# A Minibinder for a Bacterial IS3 Family Transposase

Target transposase: MPSYSEERKASVLKKMLPPHNQSVAEVSREEGISDATLYNWRTQAKQQGSPVPGSGKTSDQWSAEAKLAVVIETAALNESELSQYCREKGLYPEQVKEWKAACIQGQLLEVERRQQDREQARKDKKRIKALERERHRKEKALAETAAT

Starting binder, 94 residues: DDDDDDDDDMAEDFVDIMDNIKKLFQKVYEKLKSRIFRMIRAVSASGSEDADEEIARLELKMERIEVAFEELMGEMFKAIYQKYKKAADDDDDD

Predicted starting complex, target first:
């Protein structure tokens, strides 16, 4: 029954977390620790990320406004300040980069959705006008037939 | 006929989406500024020997956040503008 010191566990776990991001397989070979153990440690560390105050939530469940505030605030920080900020908030610098990219991509997807809706609305408008003209022609022809 | 209306509608749509983005980002940016301003007031009231130096650091942080906000808004503007430009170019190119 292998046991590991908390110091050894922390050292090994650091290799699998930002910024190092080594694969479980790489660390398993280097340290002689089973894949199952390393997966458990990584999952445990992910769950220990600092939550938003007053919630039991991980940082991934924060509101879009909260994530955006972090993106703006961290953009002004140098690498050392960013590392300290992330430690204090229970974040990883890569999470912040992902949030910035997701914010931009989310707005680009909204633009695409609006453009598709506009195109569909334009097609619908033209179709409605065409059907209304056809209906008017048929109503006029029917009235003329009945007026004899 | 419809062609001139389509160009005006796209411009209005671009302005509308940029306005919505600006409102969201401005809301968040004002909260950040308010937080830093409160920190400056607290340091000023503390009477600390280092108060002047800490206030200068916080004012620099506020300036850097303003630059970062403008850069992010600019990035968003460019990305969205290119989406609208691409849509307009595709209509012209057949």
């Amino acid at each position: 029954m292998p046991s590991y010191s908390e110091e050894r566990k922390a050292s090994v776990l650091k290799k699998m977390l930002p910024p190092h991001n080594q694969s479980v397989a790489e660390v398993s070979r280097e340290e002689g620790i089973s894949d199952a153990t390393l997966y458990n440690w990584r999952t445990q560390a992910k769950q220990q990320g600092s939550p938003v105050p007053g919630s039991g939530k991980t940082s991934d469940q924060w509101s879009a406004e909260a994530k955006l505030a972090v993106v703006i605030e961290t953009a002004a920080l140098n690498e050392s300040e960013l590392s300290q900020y992330c430690r204090e908030k229970g974040l990883y610098p890569e999470q912040v980069k992902e949030w910035k990219a997701a914010c931009i991509q989310g707005q680009l997807l909204e633009v695409e959705r609006r453009q598709q809706d506009r195109e569909q609305a334009r097609k619908d408008k033209k179709r409605i006008k065409a059907l209304e003209r056809e209906r008017h022609r048929k109503e006029k022809a029917l009235a003329e037939t009945a007026a004899t | 006929d419809d062609d001139d209306d389509d160009d005006d509608d796209m411009a209005e749509d671009f302005v509308d989406i940029m306005d919505n983005i600006k409102k969201l980002f401005q809301k968040v940016y004002e909260k950040l500024k308010s937080r830093i301003f409160r920190m400056i007031r607290a340091v000023s009231a503390s009477g600390s020997e280092d108060a002047d130096e800490e206030i200068a650091r916080l004012e620099l942080k506020m300036e850097r956040i303003e630059v970062a906000f403008e850069e992010l808004m600019g990035e968003m503007f460019k990305a969205i503008y290119q989406k609208y430009k691409k849509a307009a170019d595709d209509d012209d190119d057949d």

The binder's two helices lie against a helical site on the target. Its centre includes Leu68, Val71, Ile72, Cys103 and Ile104, bordered by charged residues such as Glu65, Glu73, Lys100, Arg114 and Arg118.

All structures and binding effects here are computed, and none has been tested experimentally. Each mutant is made from, and compared with, the best binder so far, called the baseline.

## Charged edges and the helix 2 face

What does Asp13Ser + Arg35Lys + Lys61Arg + Ala79Leu do? Binder Asp13 pairs with target Arg114, Arg35 and Lys61 both pair with target Glu73, and Ala79 touches target Leu108.

Prediction: Binding is much weaker, and no reliable pose emerges. Losing the acid at position 13 may contribute, but the four effects cannot be separated.

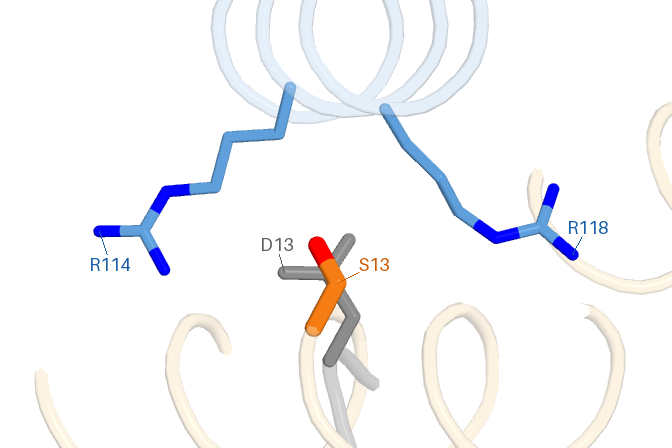
Asp13Ser near target Arg114 and Arg118, with the old side chain gray, the new one orange and target residues blue. The close-ups each come from a single predicted structure, whose polar contacts are dashed; the text counts only contacts that most of the models share.

How does Asp6Ile + Ala87Gln fare? Binder Asp6 contacts target Arg118 and Arg122, while Ala87 grazes target Gln115.

Prediction: This mutant is expected to bind more tightly and becomes the baseline. Ile6 finds no consistent partner, but Gln87 rests against target Gln115 and hydrogen-bonds to Arg118. Its longer, polar side chain plausibly outweighs the lost contacts, though neither mutation is tried alone.

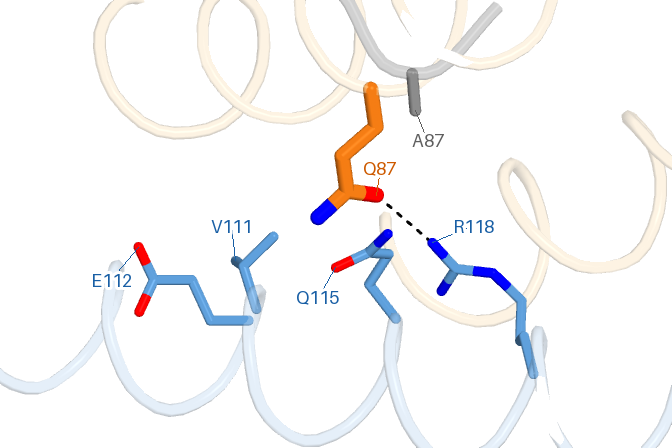
Ala87Gln near target Gln115 and Arg118.

What follows from Tyr29Trp + Leu72Tyr + Glu75Arg + Met76Ile? On the target, binder Tyr29 brushes Ile72, Leu72 touches Val71 and Ile72, Glu75 pairs with Lys100, and Met76 meets Ile104.

Prediction: The set is expected to hurt badly. Tyr72 hydrogen-bonds to the backbone of target Lys100, but Arg75 loses the salt bridge, and Trp29 and Ile76 make only marginal contact. Putting a positive charge near that lysine is one likely cost.

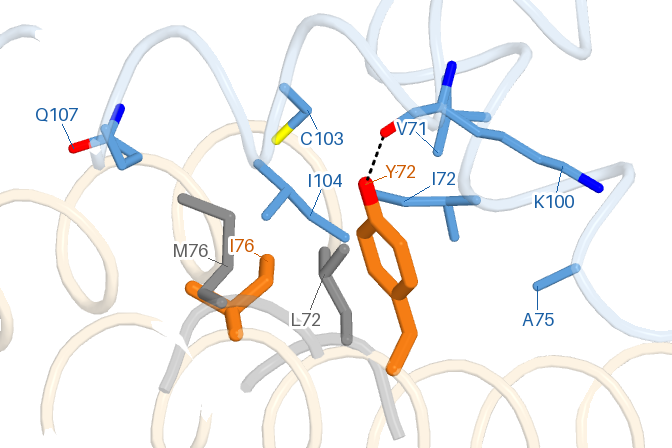
Leu72Tyr and Met76Ile near target Val71, Lys100, Cys103 and Ile104.

What about Leu72Phe alone, replacing the helix 2 leucine that touches target Val71 and Ile72?

Prediction: Modelled binding is stronger, and Phe72 joins the baseline. The ring reaches target Leu68, Val71, Lys100, Cys103 and Ile104. It probably fills this largely nonpolar patch more completely than leucine does.

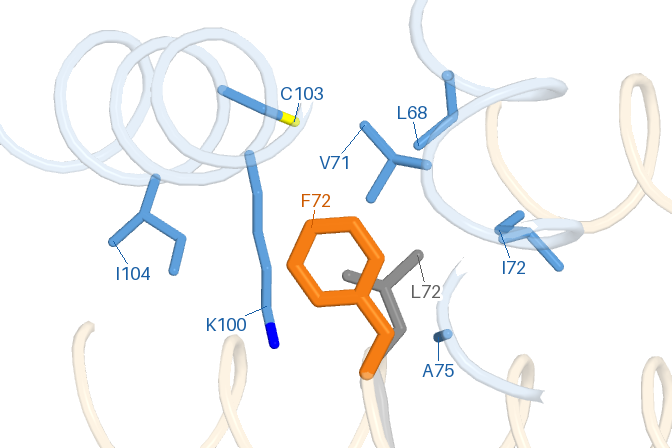
Leu72Phe among target Leu68, Val71, Lys100, Cys103 and Ile104.

## The flanks of both helices

Does Ile6Glu + Ile65Val matter? In this baseline, binder Ile6 leans on target Arg122, and Ile65 skims target Ile72 and Ala76.

Prediction: The score is essentially unchanged, so the baseline stays. Glu6 forms salt bridges with target Arg118 and Arg122, while Val65 remains marginal. Charge pairs this close to the chain's end may be too exposed to add much.

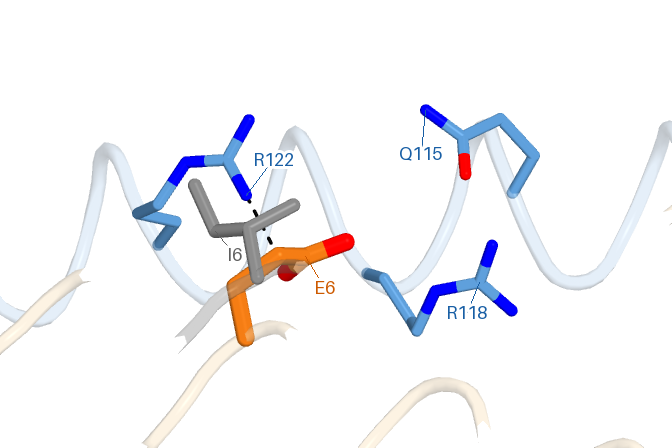
Ile6Glu near target Arg118 and Arg122.

How does Arg64Tyr + Tyr84Phe compare? Binder Arg64 lies against target Ala76, and Tyr84 against target Val111.

Prediction: The mutant is inferior by the score. Both new rings keep those partners, so the direct contacts do not explain the decline. Elsewhere, binder Gln87 loses its hydrogen bond to target Arg118.

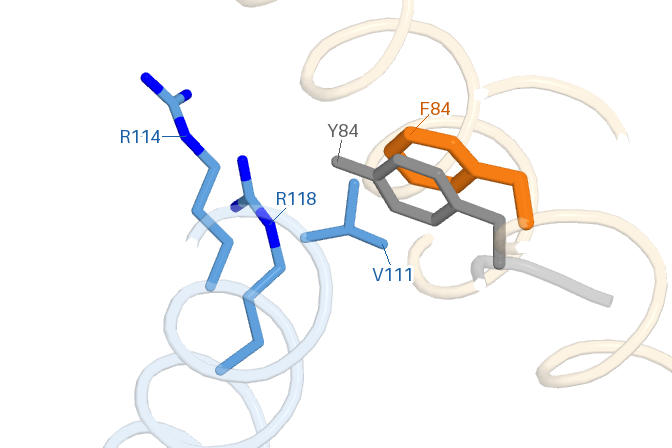
Tyr84Phe near target Val111, Arg114 and Arg118.

What is the effect of Asp2Glu + Leu24Phe + Ala42Pro + Ala68Gly? Binder Asp2 pairs with target Lys125 and Lys129, and Leu24 touches target Glu65 and Leu68. Ala42 has no regular partner, and binder Ala68 grazes target Ile72 and Ala75.

Prediction: Computed binding holds level, and the mutations are dropped. Glu2 keeps only the bridge to target Lys129, while Pro42 and Gly68 contribute little contact. Phe24 reaches the same partners as leucine, so its extra bulk apparently adds little.

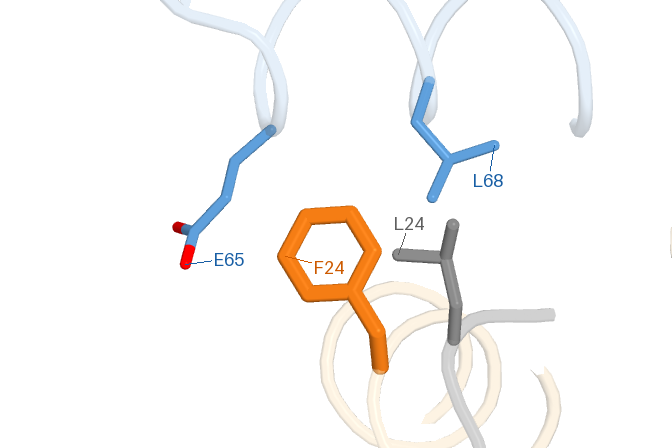
Leu24Phe beside target Glu65 and Leu68.

## The hydrophobic centre and its rim

What happens with Phe25Asp + Arg35Leu? Binder Phe25 sits against target Leu68, and Arg35 pairs with target Glu73.

Prediction: Expected binding is far weaker, with no dependable pose. Burying an acid against leucine is probably costly, and Leu35 cannot form a salt bridge. Either change could be responsible.

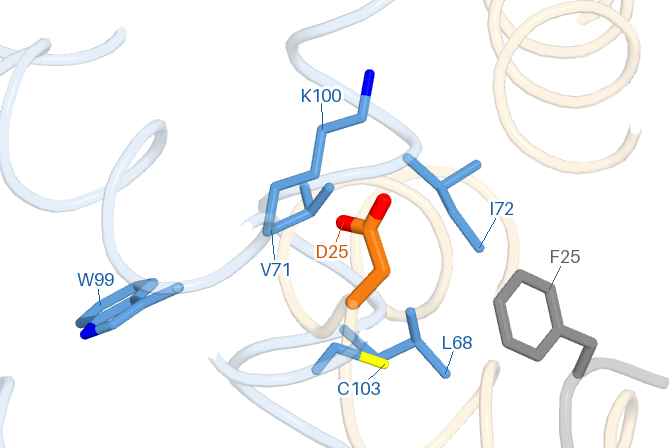
Phe25Asp, laid onto the baseline's pose, near target Leu68, Ile72 and Cys103.

How does Met76Val fare? The binder's methionine spans target Cys103, Ile104 and Gln107.

Prediction: This single mutation is predicted to impair binding. Val76 only brushes target Ile104 and Gln107, and binder Phe72 loses contact with target Val71. A short, branched side chain seems unable to match methionine's flexible reach.

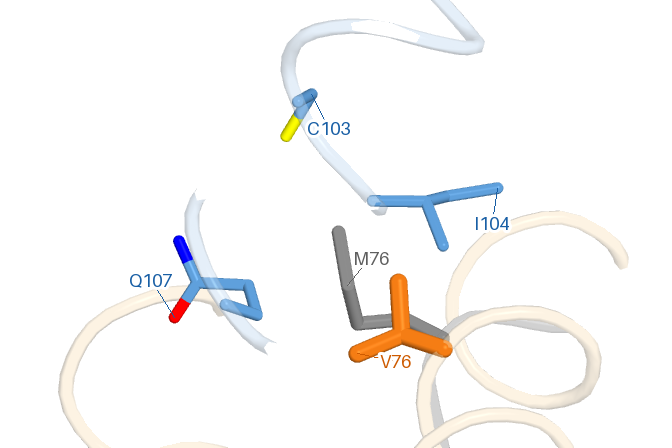
Met76Val near target Cys103, Ile104 and Gln107.

What does Lys31Arg + Leu32Phe change? Binder Lys31 pairs with target Glu65, and Leu32 covers target Ala69, Ile72 and Glu73.

Prediction: The mutant scores about the same and is not kept. Both new residues retain the old partners, suggesting that these positions accept substitutes of similar chemistry.

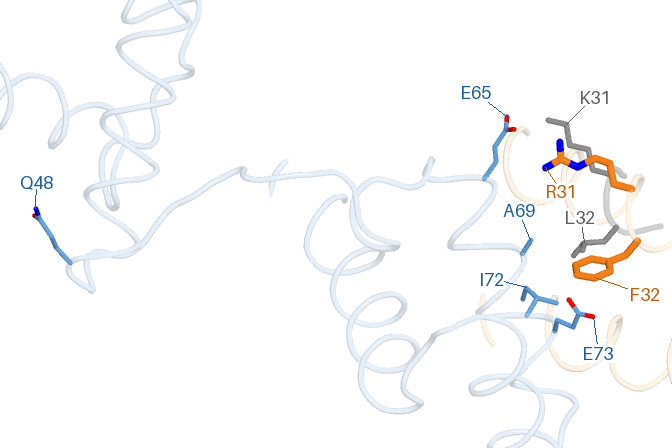
Leu32Phe and Lys31Arg near target Glu65, Ala69, Ile72 and Glu73.

What about Arg35Tyr + Phe72Leu? Binder Arg35 pairs with target Glu73, and Phe72 covers the patch from target Leu68 to Ile104.

Prediction: The pair is expected to bind more weakly. Tyr35 trades the salt bridge for contact with target Ser50, and Leu72 no longer reaches target Leu68, Cys103 or Ile104. This fits the earlier advantage of phenylalanine, though both mutations may contribute.

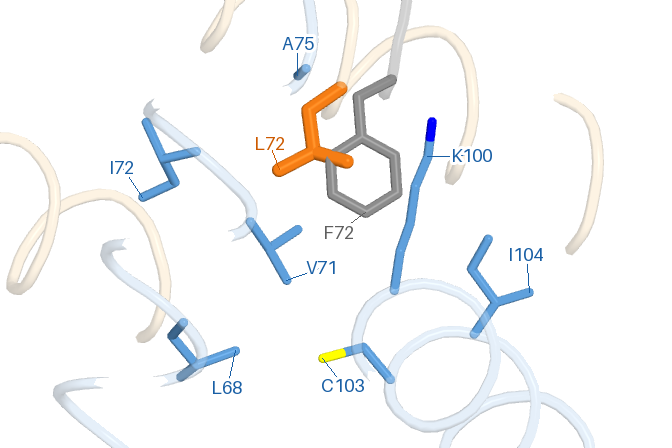
Phe72Leu among target Leu68, Val71, Cys103 and Ile104.

What results from Phe72Tyr + Met76Ser? Both original binder residues touch target Cys103 and Ile104.

Prediction: Modelled binding is much weaker. Tyr72 keeps the ring's contacts and hydrogen-bonds to the backbone of target Lys100, whereas Ser76 scarcely reaches target Ile104. Given the valine result, shortening position 76 is the likelier cause, but a cost from the tyrosine cannot be excluded.

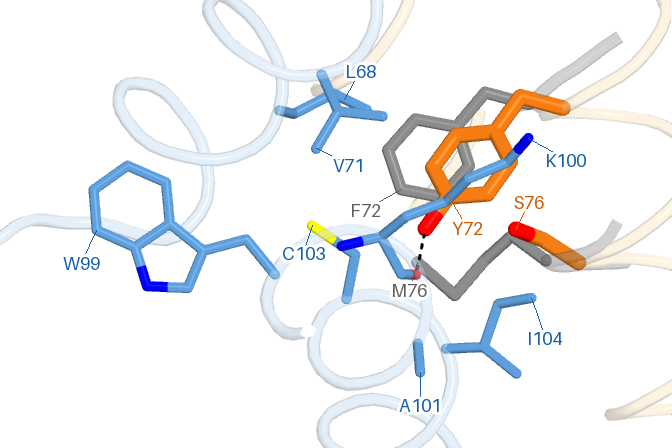
Phe72Tyr and Met76Ser near target Lys100, Cys103 and Ile104.

How does Arg64Val + Ile80Arg compare? Binder Arg64 touches target Ala76, and Ile80 touches target Gln107.

Prediction: It is far inferior by the score and yields no trustworthy pose. Arg80 would bring a bulky charge near target Leu108 and Val111, a plausible mismatch, although losing binder Arg64 may also matter.

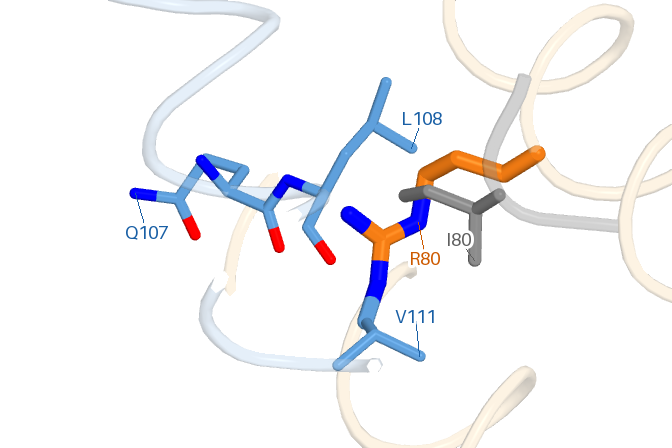
Ile80Arg near target Gln107, Leu108 and Val111.

What does Arg35Trp + Glu75Gln do? Binder Arg35 and Glu75 form salt bridges with target Glu73 and Lys100, respectively.

Prediction: These mutations are expected to impair binding severely. Trp35 lies against target Gly49 and Ser50, and Gln75 makes only a hydrogen bond to target Lys100. The new contacts apparently cannot replace the charge pairs flanking the centre.

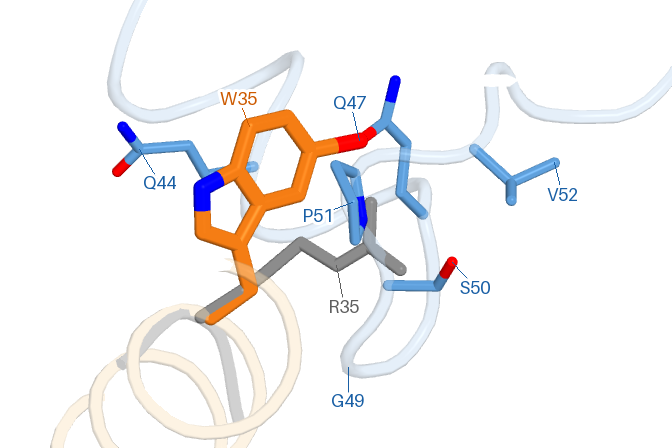
Arg35Trp near target Gly49, Ser50 and Pro51, with the old binder laid onto the new pose.

## The N-terminal loop, helix 1 and its neighbours

Does Asp2Glu matter on its own? This binder loop residue pairs with target Lys125 and Lys129.

Prediction: Computed binding hardly moves, and the baseline stands. Glu2 has no stable partner, suggesting that the loop's salt bridges are dispensable.

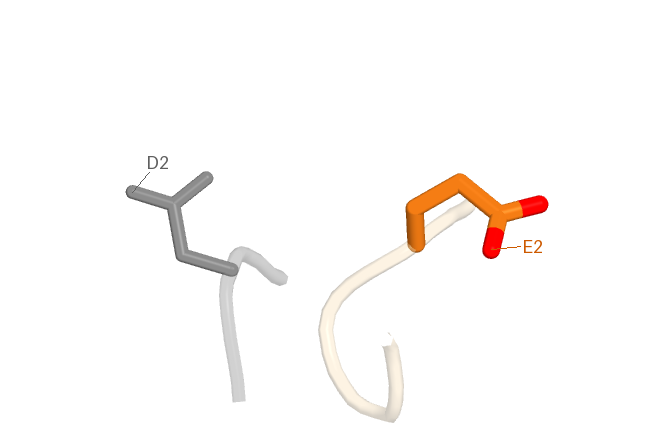
Asp2Glu, with the old binder laid onto the new pose and no target residue close enough to draw.

What follows from Asp2Glu + Ile21Val + Phe25His + Met76Val? Besides Asp2's lysine pairs, binder Ile21 touches target Gln107, Phe25 touches target Leu68, and Met76 spans target Cys103, Ile104 and Gln107.

Prediction: The mutant is expected to bind much more weakly, and its pose shifts. Glu2 is unpaired, Val21 and Val76 touch only target Gln107, and His25 grazes target Leu68. The drop exceeds that of Met76Val alone, so thinner packing from helix 1 probably adds to the damage.

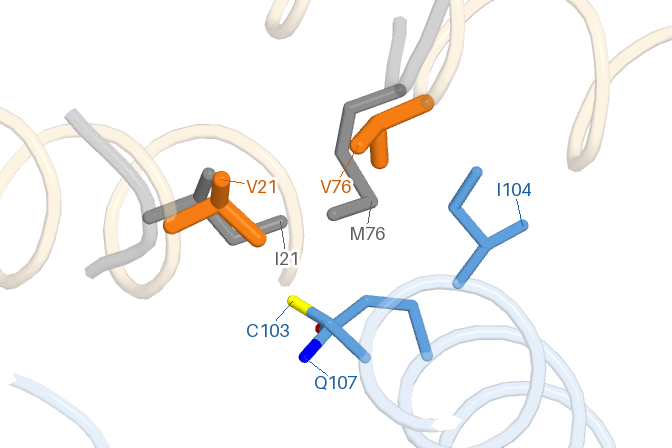
Met76Val and Ile21Val near target Cys103, Ile104 and Gln107.

How does Ile17Gln + Asn20Asp + Lys61Arg + Phe69Lys fare? On the target, binder Ile17 touches Glu110, Val111 and Arg114, Asn20 brushes Arg114, Lys61 grazes Glu73, and Phe69 meets Ile72.

Prediction: The set is expected to help and becomes the baseline. Gln17 hydrogen-bonds to the side chain and backbone of target Gln107. Asp20 takes over pairing with target Arg114 from binder Asp13 and Asp16. Arg61 pairs with target Glu73, and Lys69 still touches target Ile72. Better polar matching is the likely reason, but no single mutation can be credited.

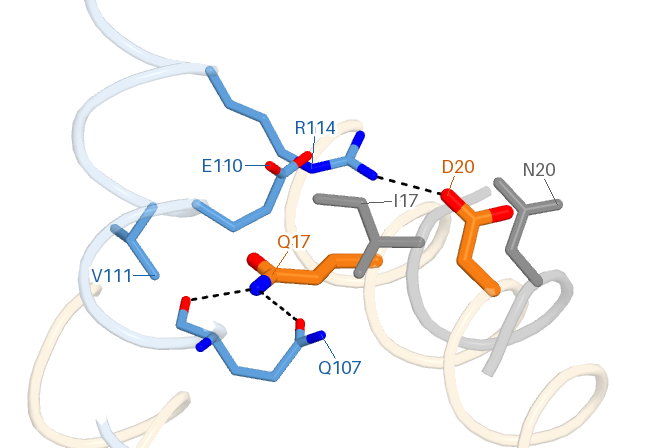
Ile17Gln and Asn20Asp near target Gln107, Glu110, Val111 and Arg114.

## The whole interface

The best design carries Asp6Ile + Ile17Gln + Asn20Asp + Lys61Arg + Phe69Lys + Leu72Phe + Ala87Gln. It is predicted to bind far more tightly than the starting binder, with a confidently modelled interface.

Final binder: DDDDDIDDDMAEDFVDQMDDIKKLFQKVYEKLKSRIFRMIRAVSASGSEDADEEIARLELRMERIEVAKEEFMGEMFKAIYQKYKKQADDDDDD

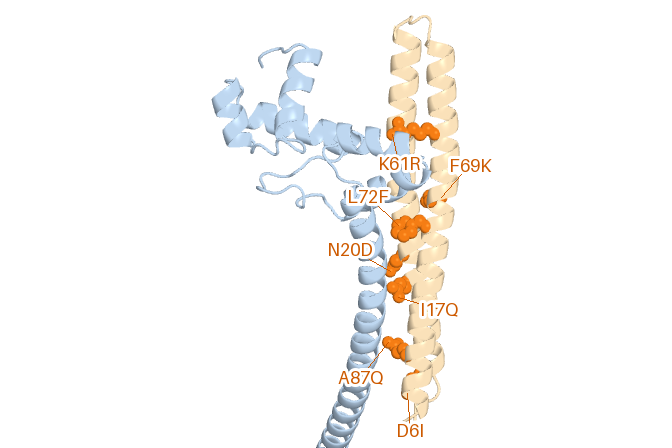
The final complex, with the target pale blue, the binder pale orange and side chains that differ from the start as orange spheres.

The predictions favor a well-filled nonpolar centre. The clearest evidence supports binder Phe72 and the long Met76 against target Cys103 and Ile104. Combined mutations also suggest keeping binder Phe25 and Ile80 hydrophobic.

Around that centre, the models favor complementary charges: binder Arg35 and Arg61 for target Glu73, Glu75 for target Lys100, Asp20 for target Arg114, and a basic residue at 31 for target Glu65. Glutamines at binder positions 17 and 87 supply hydrogen bonds, though their benefit is seen only in combination.

The predictions argue against shortening position 76, putting charges at 25 or 80, and giving up the salt bridges at 35 and 75. Extra charge pairs near the binder's N-terminus appear to offer little.